Client: My target is a YqeG family HAD IIIA-type phosphatase from a Nitrospirota bacterium: MNKFSVITLAWRLAKPLDERLNAPIYVEELTEERFRKLGAGAVVLDHDGVLGPSRSDAPDETGIKILNGAVKAFGAGKVFVLSNTSSKREIREQRYENLVDGVRYIKSEKKPDPAGLGIASDLCKIDIRKIAVIDDGLLTGILMALSSGAIPVYAKRKRMSENLFAKTVRLSTTWPQIMCVRFLKRVREVWS

The starting minibinder is: MKITKDSSLKERLDFAEYILELGEDSEELAYKIQDGEASEEEKEEFYEAVRRILEIYNEEMAQ

Backbone model:
Amino acid sequence: MNKFSVITLAWRLAKPLDERLNAPIYVEELTEERFRKLGAGAVVLDHDGVLGPSRSDAPDETGIKILNGAVKAFGAGKVFVLSNTSSKREIREQRYENLVDGVRYIKSEKKPDPAGLGIASDLCKIDIRKIAVIDDGLLTGILMALSSGAIPVYAKRKRMSENLFAKTVRLSTTWPQIMCVRFLKRVREVWS
Amino acid sequence: MKITKDSSLKERLDFAEYILELGEDSEELAYKIQDGEASEEEKEEFYEAVRRILEIYNEEMAQ
């Protein structure tokens, strides 16, 4: 999906995107009990900034705990990982298979393209409308969920401290999506 | 690129696309810098992109 199509779709969905932006959850709070309360039968989680550091080869300790909680809540074969980081697909697929039973790493088109969500739905036989998408990307995972009728869960990972360069990278990667959503909401308000 | 009260819908959507492009380009450059693979020119491009993102953020907050 090209960037203009992403912007057009986000403009149409600016109100629900902004609602998710204002109601984040912290991924560390996702226990088995919390997963059961999502109203879902399956879950698709982002890797970068959710289950582990950006561009890391594998989920970190917290990511593994989150995934084990999801497997307890939904069952093996109902928990998927979907990331736009294409350079790590092969190593991550192997690492997830070895580290967490019942979790599958999906290789597909980049979010917000619904292809990866469709693959998850086909593999687990759960209607897309009953799949929760847990993602820190408003114009990737959350937009994919909203446009497909899945359950959007805008998520943040707690971070205690970071050096100046790491903060600069975070601004360059996370704030443009937030700025787009807020800007497009204002465009929609003017144009409605 | 600059948005005013008289900007068309198309101009506004093009501006949003530009914001997304800045973020994606800066992210690619950031990873090159972290990996030690960035040229001096690429480092300058990264900091210019971040400066532009901050400039847009400040303008957006003023509205």

How does it sit?

Consultant: Its two helices lie against a largely hydrophobic, helical surface. The first reaches target residues including K3, I7, W11, F183 and the loop residue R55. The second follows the target from F165 to R186. All structures and binding effects here are computed estimates, presumably reasonable but not measured.

Client: Taking that as the reference, does the variant with E17→V and E21→Q bind better?

Consultant: Yes, predicted binding improves. In the first helix, valine keeps glutamate's contacts with target K3 and F4 and adds I7, while Q21 gains a hydrogen bond to K3. A nonpolar side chain plausibly suits F4 and I7, but either mutation could be responsible. Both enter the reference.

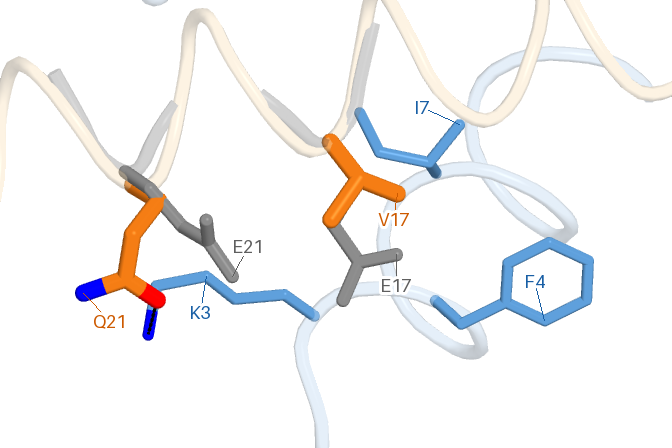
E17→V and E21→Q beside target K3, F4 and I7, with old side chains gray, new ones orange and target residues blue. Dashes in these pictures mark polar contacts in a single prediction; the description keeps to bonds found in a majority of the models.

Client: Is I33→G an improvement over the reference?

Consultant: No, it's a predicted step backward. I33, in the first helix, rests against target F165, whereas glycine makes no lasting contact. Losing that hydrophobic cover probably hurts, and glycine may also loosen the helix. I33 stays.

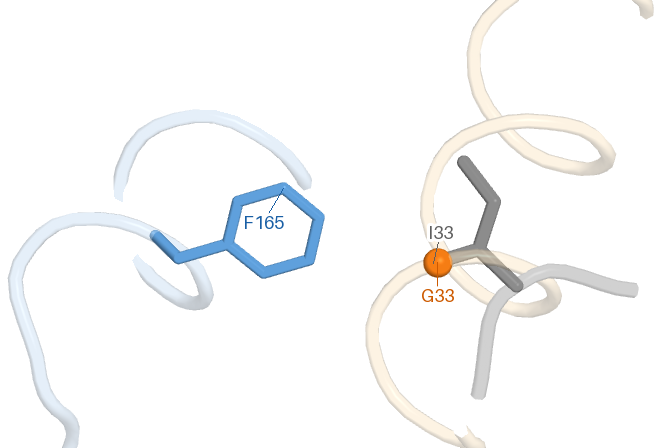
I33→G beside target F165.

Client: Does binding survive Y31→W intact?

Consultant: Yes, it's predicted to be intact. Tyrosine at this first-helix position touches target R55 and V169. Tryptophan keeps both and adds S54, while binder F46 loses target F165. The larger ring brings no apparent net gain, so it isn't adopted.

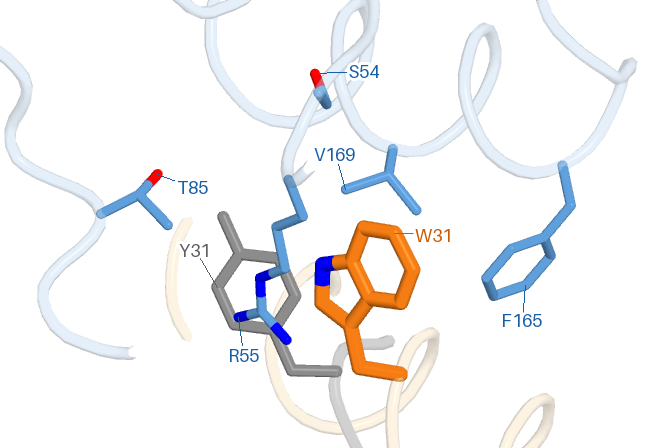
Y31→W with target S54, R55, F165 and V169.

Client: Compared with the reference, does F46→Y improve binding?

Consultant: No, modelled binding is on a par. This second-helix ring still meets target F165 and adds T168, and binder E60 gains a backbone hydrogen bond to target R186. The hydroxyl seems merely tolerated, and F46 stays.

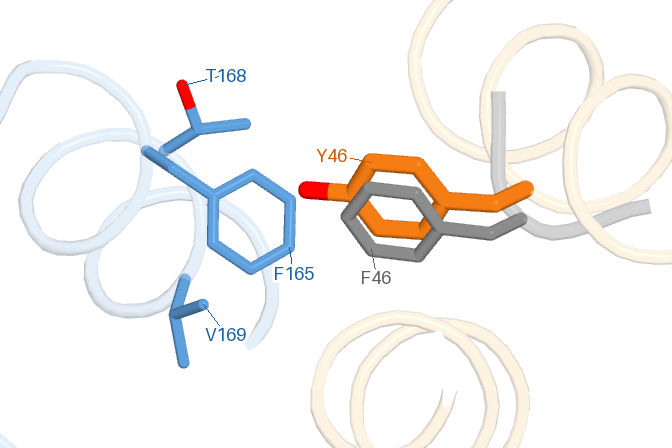
F46→Y with target F165, T168 and V169.

Client: Is the L9→F variant an improvement?

Consultant: No, it's predicted to be on par. Early in the first helix, leucine contacts target W11 and W191, and phenylalanine adds V187. Binder L13 and M61 also pick up target F4 and M179, respectively. Leucine may already cover this patch adequately, and it remains.

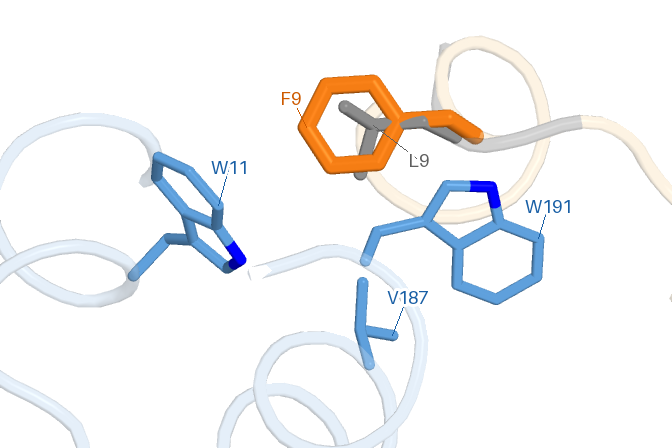
L9→F with target W11, V187 and W191.

Client: Does binding hold up with A49→L?

Consultant: Yes, expected binding is about the same. Neither side chain at this second-helix position steadily touches the target, which probably explains the indifference. The reference keeps alanine.

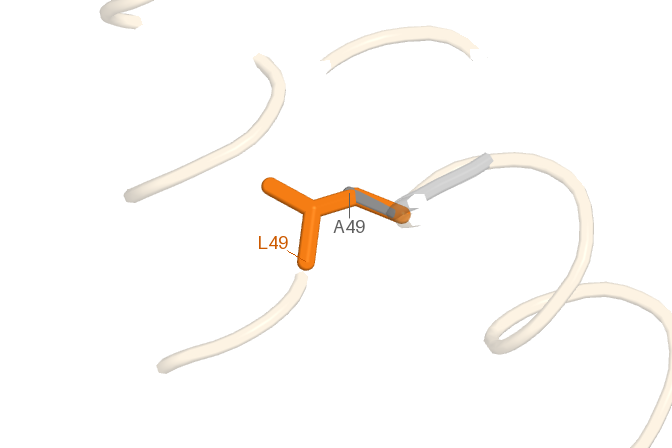
A49→L, with no target residue near enough to draw.

Client: Do L13→R and E60→W together improve on the reference?

Consultant: No, predicted binding declines sharply. In the first helix, L13 lies against target I7 and W11, but arginine touches only F4. In the second, tryptophan stays against target F183 and R186 but forfeits glutamate's salt bridge to R186. Charge on a hydrophobic patch and a lost ion pair are both plausible costs, which this variant can't separate. Neither mutation is kept.

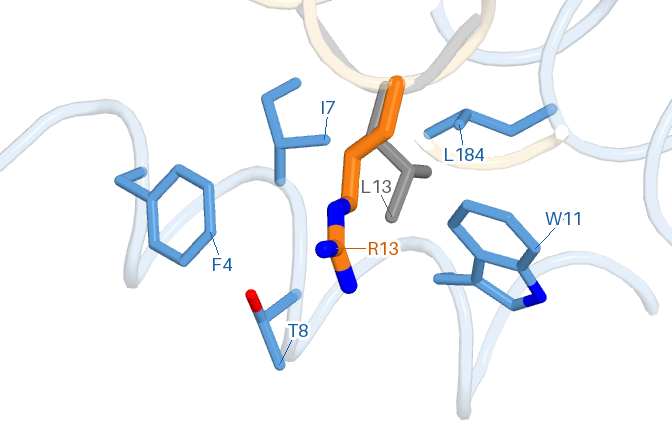
L13→R with target F4, I7 and W11.

Client: Is Y31→D an improvement over the reference?

Consultant: Yes, a predicted improvement. Aspartate trades tyrosine's contacts with target R55 and V169 for a salt bridge to R55 and a hydrogen bond to S87. Among other shifts, binder Q34 gains a hydrogen bond to R55's backbone, while binder D35 loses its salt bridge to R55. Since tryptophan brought no gain, these polar loops seem to prefer complementary charge to ring surface. D31 joins the reference.

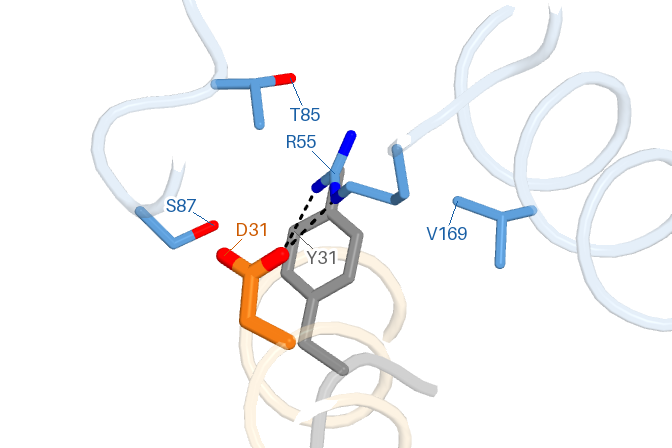
Y31→D with target R55, S87 and V169.

Client: Does binding survive L13→W intact?

Consultant: No, it's predicted to weaken greatly. Leucine touches target W11 in this reference, and tryptophan adds I7 and T8. However, binder L9, R12 and A16 lose their respective contacts with target W11, F183 and I7. The bulky ring probably disturbs its neighbors' fit, so L13 stays.

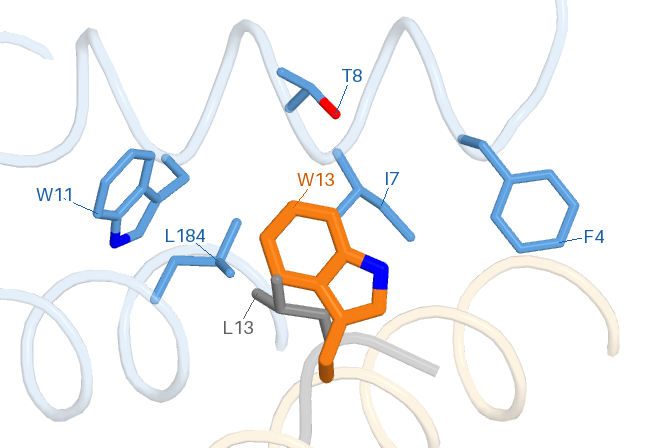
L13→W with target I7, T8 and W11.

Client: Does the variant with E24→Q and E27→Y bind better than the reference?

Consultant: No, computed binding declines. Both first-helix glutamates give up salt bridges, E24 to target K3 and E27 to target R55. Glutamine hydrogen-bonds to K3 instead, while tyrosine leaves R55 and T173 to hydrogen-bond with target N84 and T85. These neutral interactions may not repay the lost charge pairing, though each mutation's share is unclear. Both are dropped.

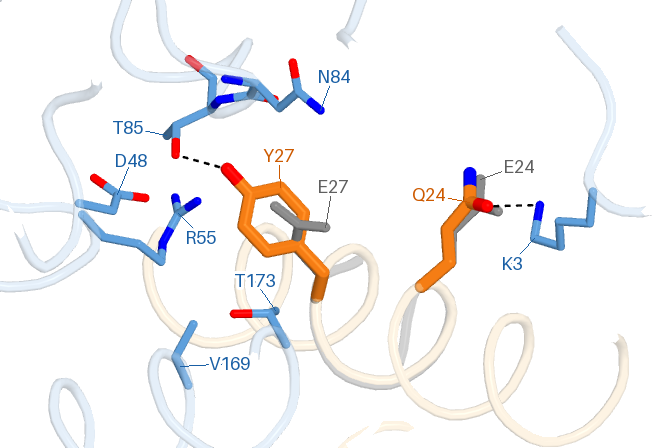
E24→Q and E27→Y with target K3, R55, N84, T85 and T173.

Client: Is E27→I with Q34→Y an improvement?

Consultant: No, the prediction is a step backward. Isoleucine lies against target S172 and T173 but loses the salt bridge and backbone hydrogen bond to R55. Farther along the helix, tyrosine meets target F165 in place of glutamine's bond to R55's backbone. Binder D31 also loses target S87. Eroding this polar network is a likely cause, with neither mutation isolated. The reference stands.

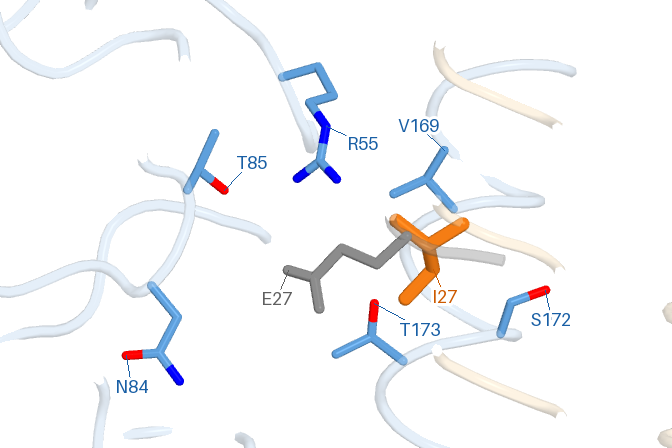
E27→I with target R55, S172 and T173.

Client: Does binding survive E27→S on its own?

Consultant: Yes, it's modelled as intact. Serine loses the salt bridge to target R55 and the contact with T173, but keeps the backbone hydrogen bond and makes another hydrogen bond to R55. Polar contact with R55 may therefore matter more here than charge itself. With no gain, E27 stays.

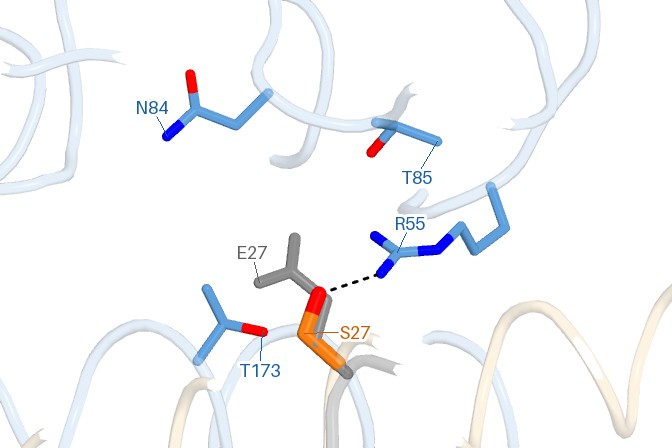
E27→S with target R55 and T173.

Client: Against the reference, do E24→Q and D31→Y improve binding?

Consultant: No, predicted binding declines. Q24 again replaces the salt bridge to target K3 with a hydrogen bond. Tyrosine leans on target R55 without aspartate's salt bridge or its bond to S87, although binder D35 pairs with R55 again. The earlier single mutation at 31 suggests that losing aspartate contributes, while the effect of Q24 alone remains unknown. Neither is kept.

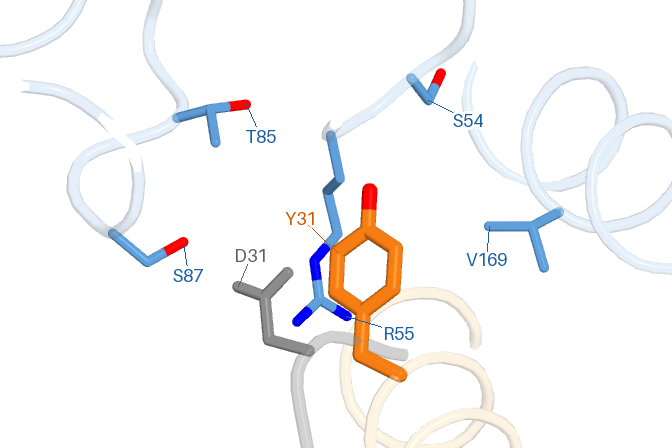
D31→Y with target R55, S87 and V169.

Client: Is the V17→I variant an improvement?

Consultant: No, expected binding is on par. Both side chains touch target K3, F4 and I7, and binder A16 regains target L184. The extra carbon seems to fit without adding much, so V17 remains.

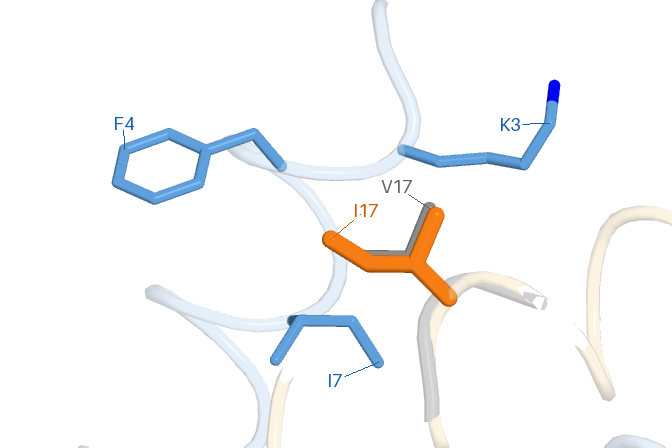
V17→I with target K3, F4 and I7.

Client: Does binding survive I56→L intact?

Consultant: Yes, and it's predicted to improve. Either residue at this second-helix position rests on target M179. Elsewhere, binder R12, L13 and Q34 gain target W191, I7 and F165, respectively, while binder F46 loses target V169. The local contacts don't explain the gain, though leucine generally suits helices better. L56 is carried forward.

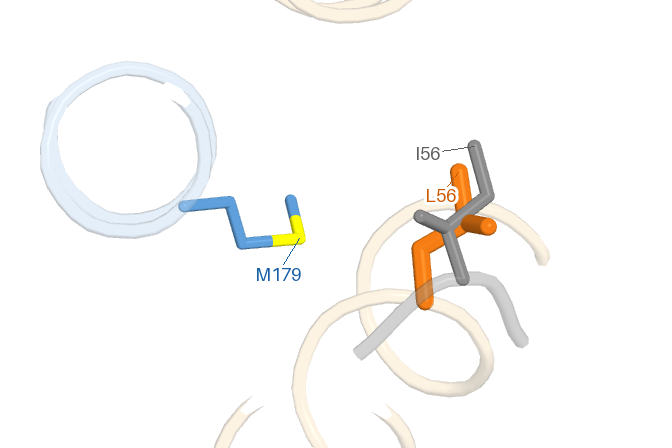
I56→L beside target M179.

Client: Which design comes out best overall?

Consultant: The one carrying E17→V, E21→Q, Y31→D and I56→L. It is predicted to bind far better than the start, with a confidently modelled interface: MKITKDSSLKERLDFAVYILQLGEDSEELADKIQDGEASEEEKEEFYEAVRRILELYNEEMAQ

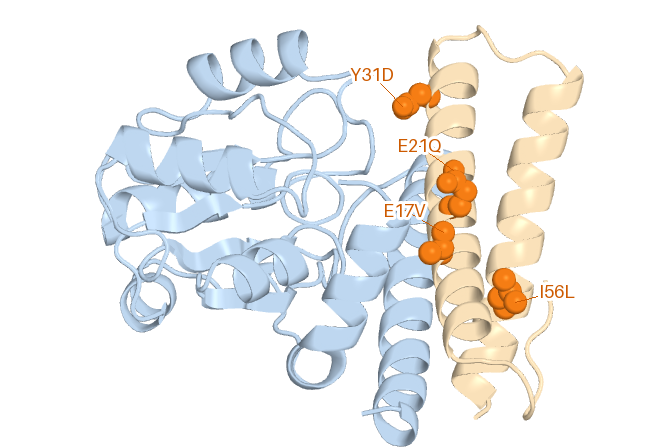
The final complex, with the target pale blue, the binder pale orange and side chains that differ from the start as orange spheres.

Client: What does this target want from a binder?

Consultant: The predictions favor a well-fitted hydrophobic face with polar partners along its edge. On the binder, that means leucine at 13 near target I7 and W11, valine or isoleucine at 17, isoleucine at 33 against target F165, and leucine at 56 against target M179. Binder A16, I19, L20, I53 and Y57 also line the interface, though no variant tests them.

Around target R55, they favor aspartate at binder position 31 and a hydrogen-bonding residue, glutamate or serine, at 27. Keeping binder Q21, E24, Q34 and E60 looks sensible, but that evidence comes only from paired mutations.

They disfavor tryptophan, and possibly charge, at 13, glycine at 33, and combinations that strip polar bonds from target R55. Larger side chains at binder positions 9, 46 and 49 bring no predicted benefit.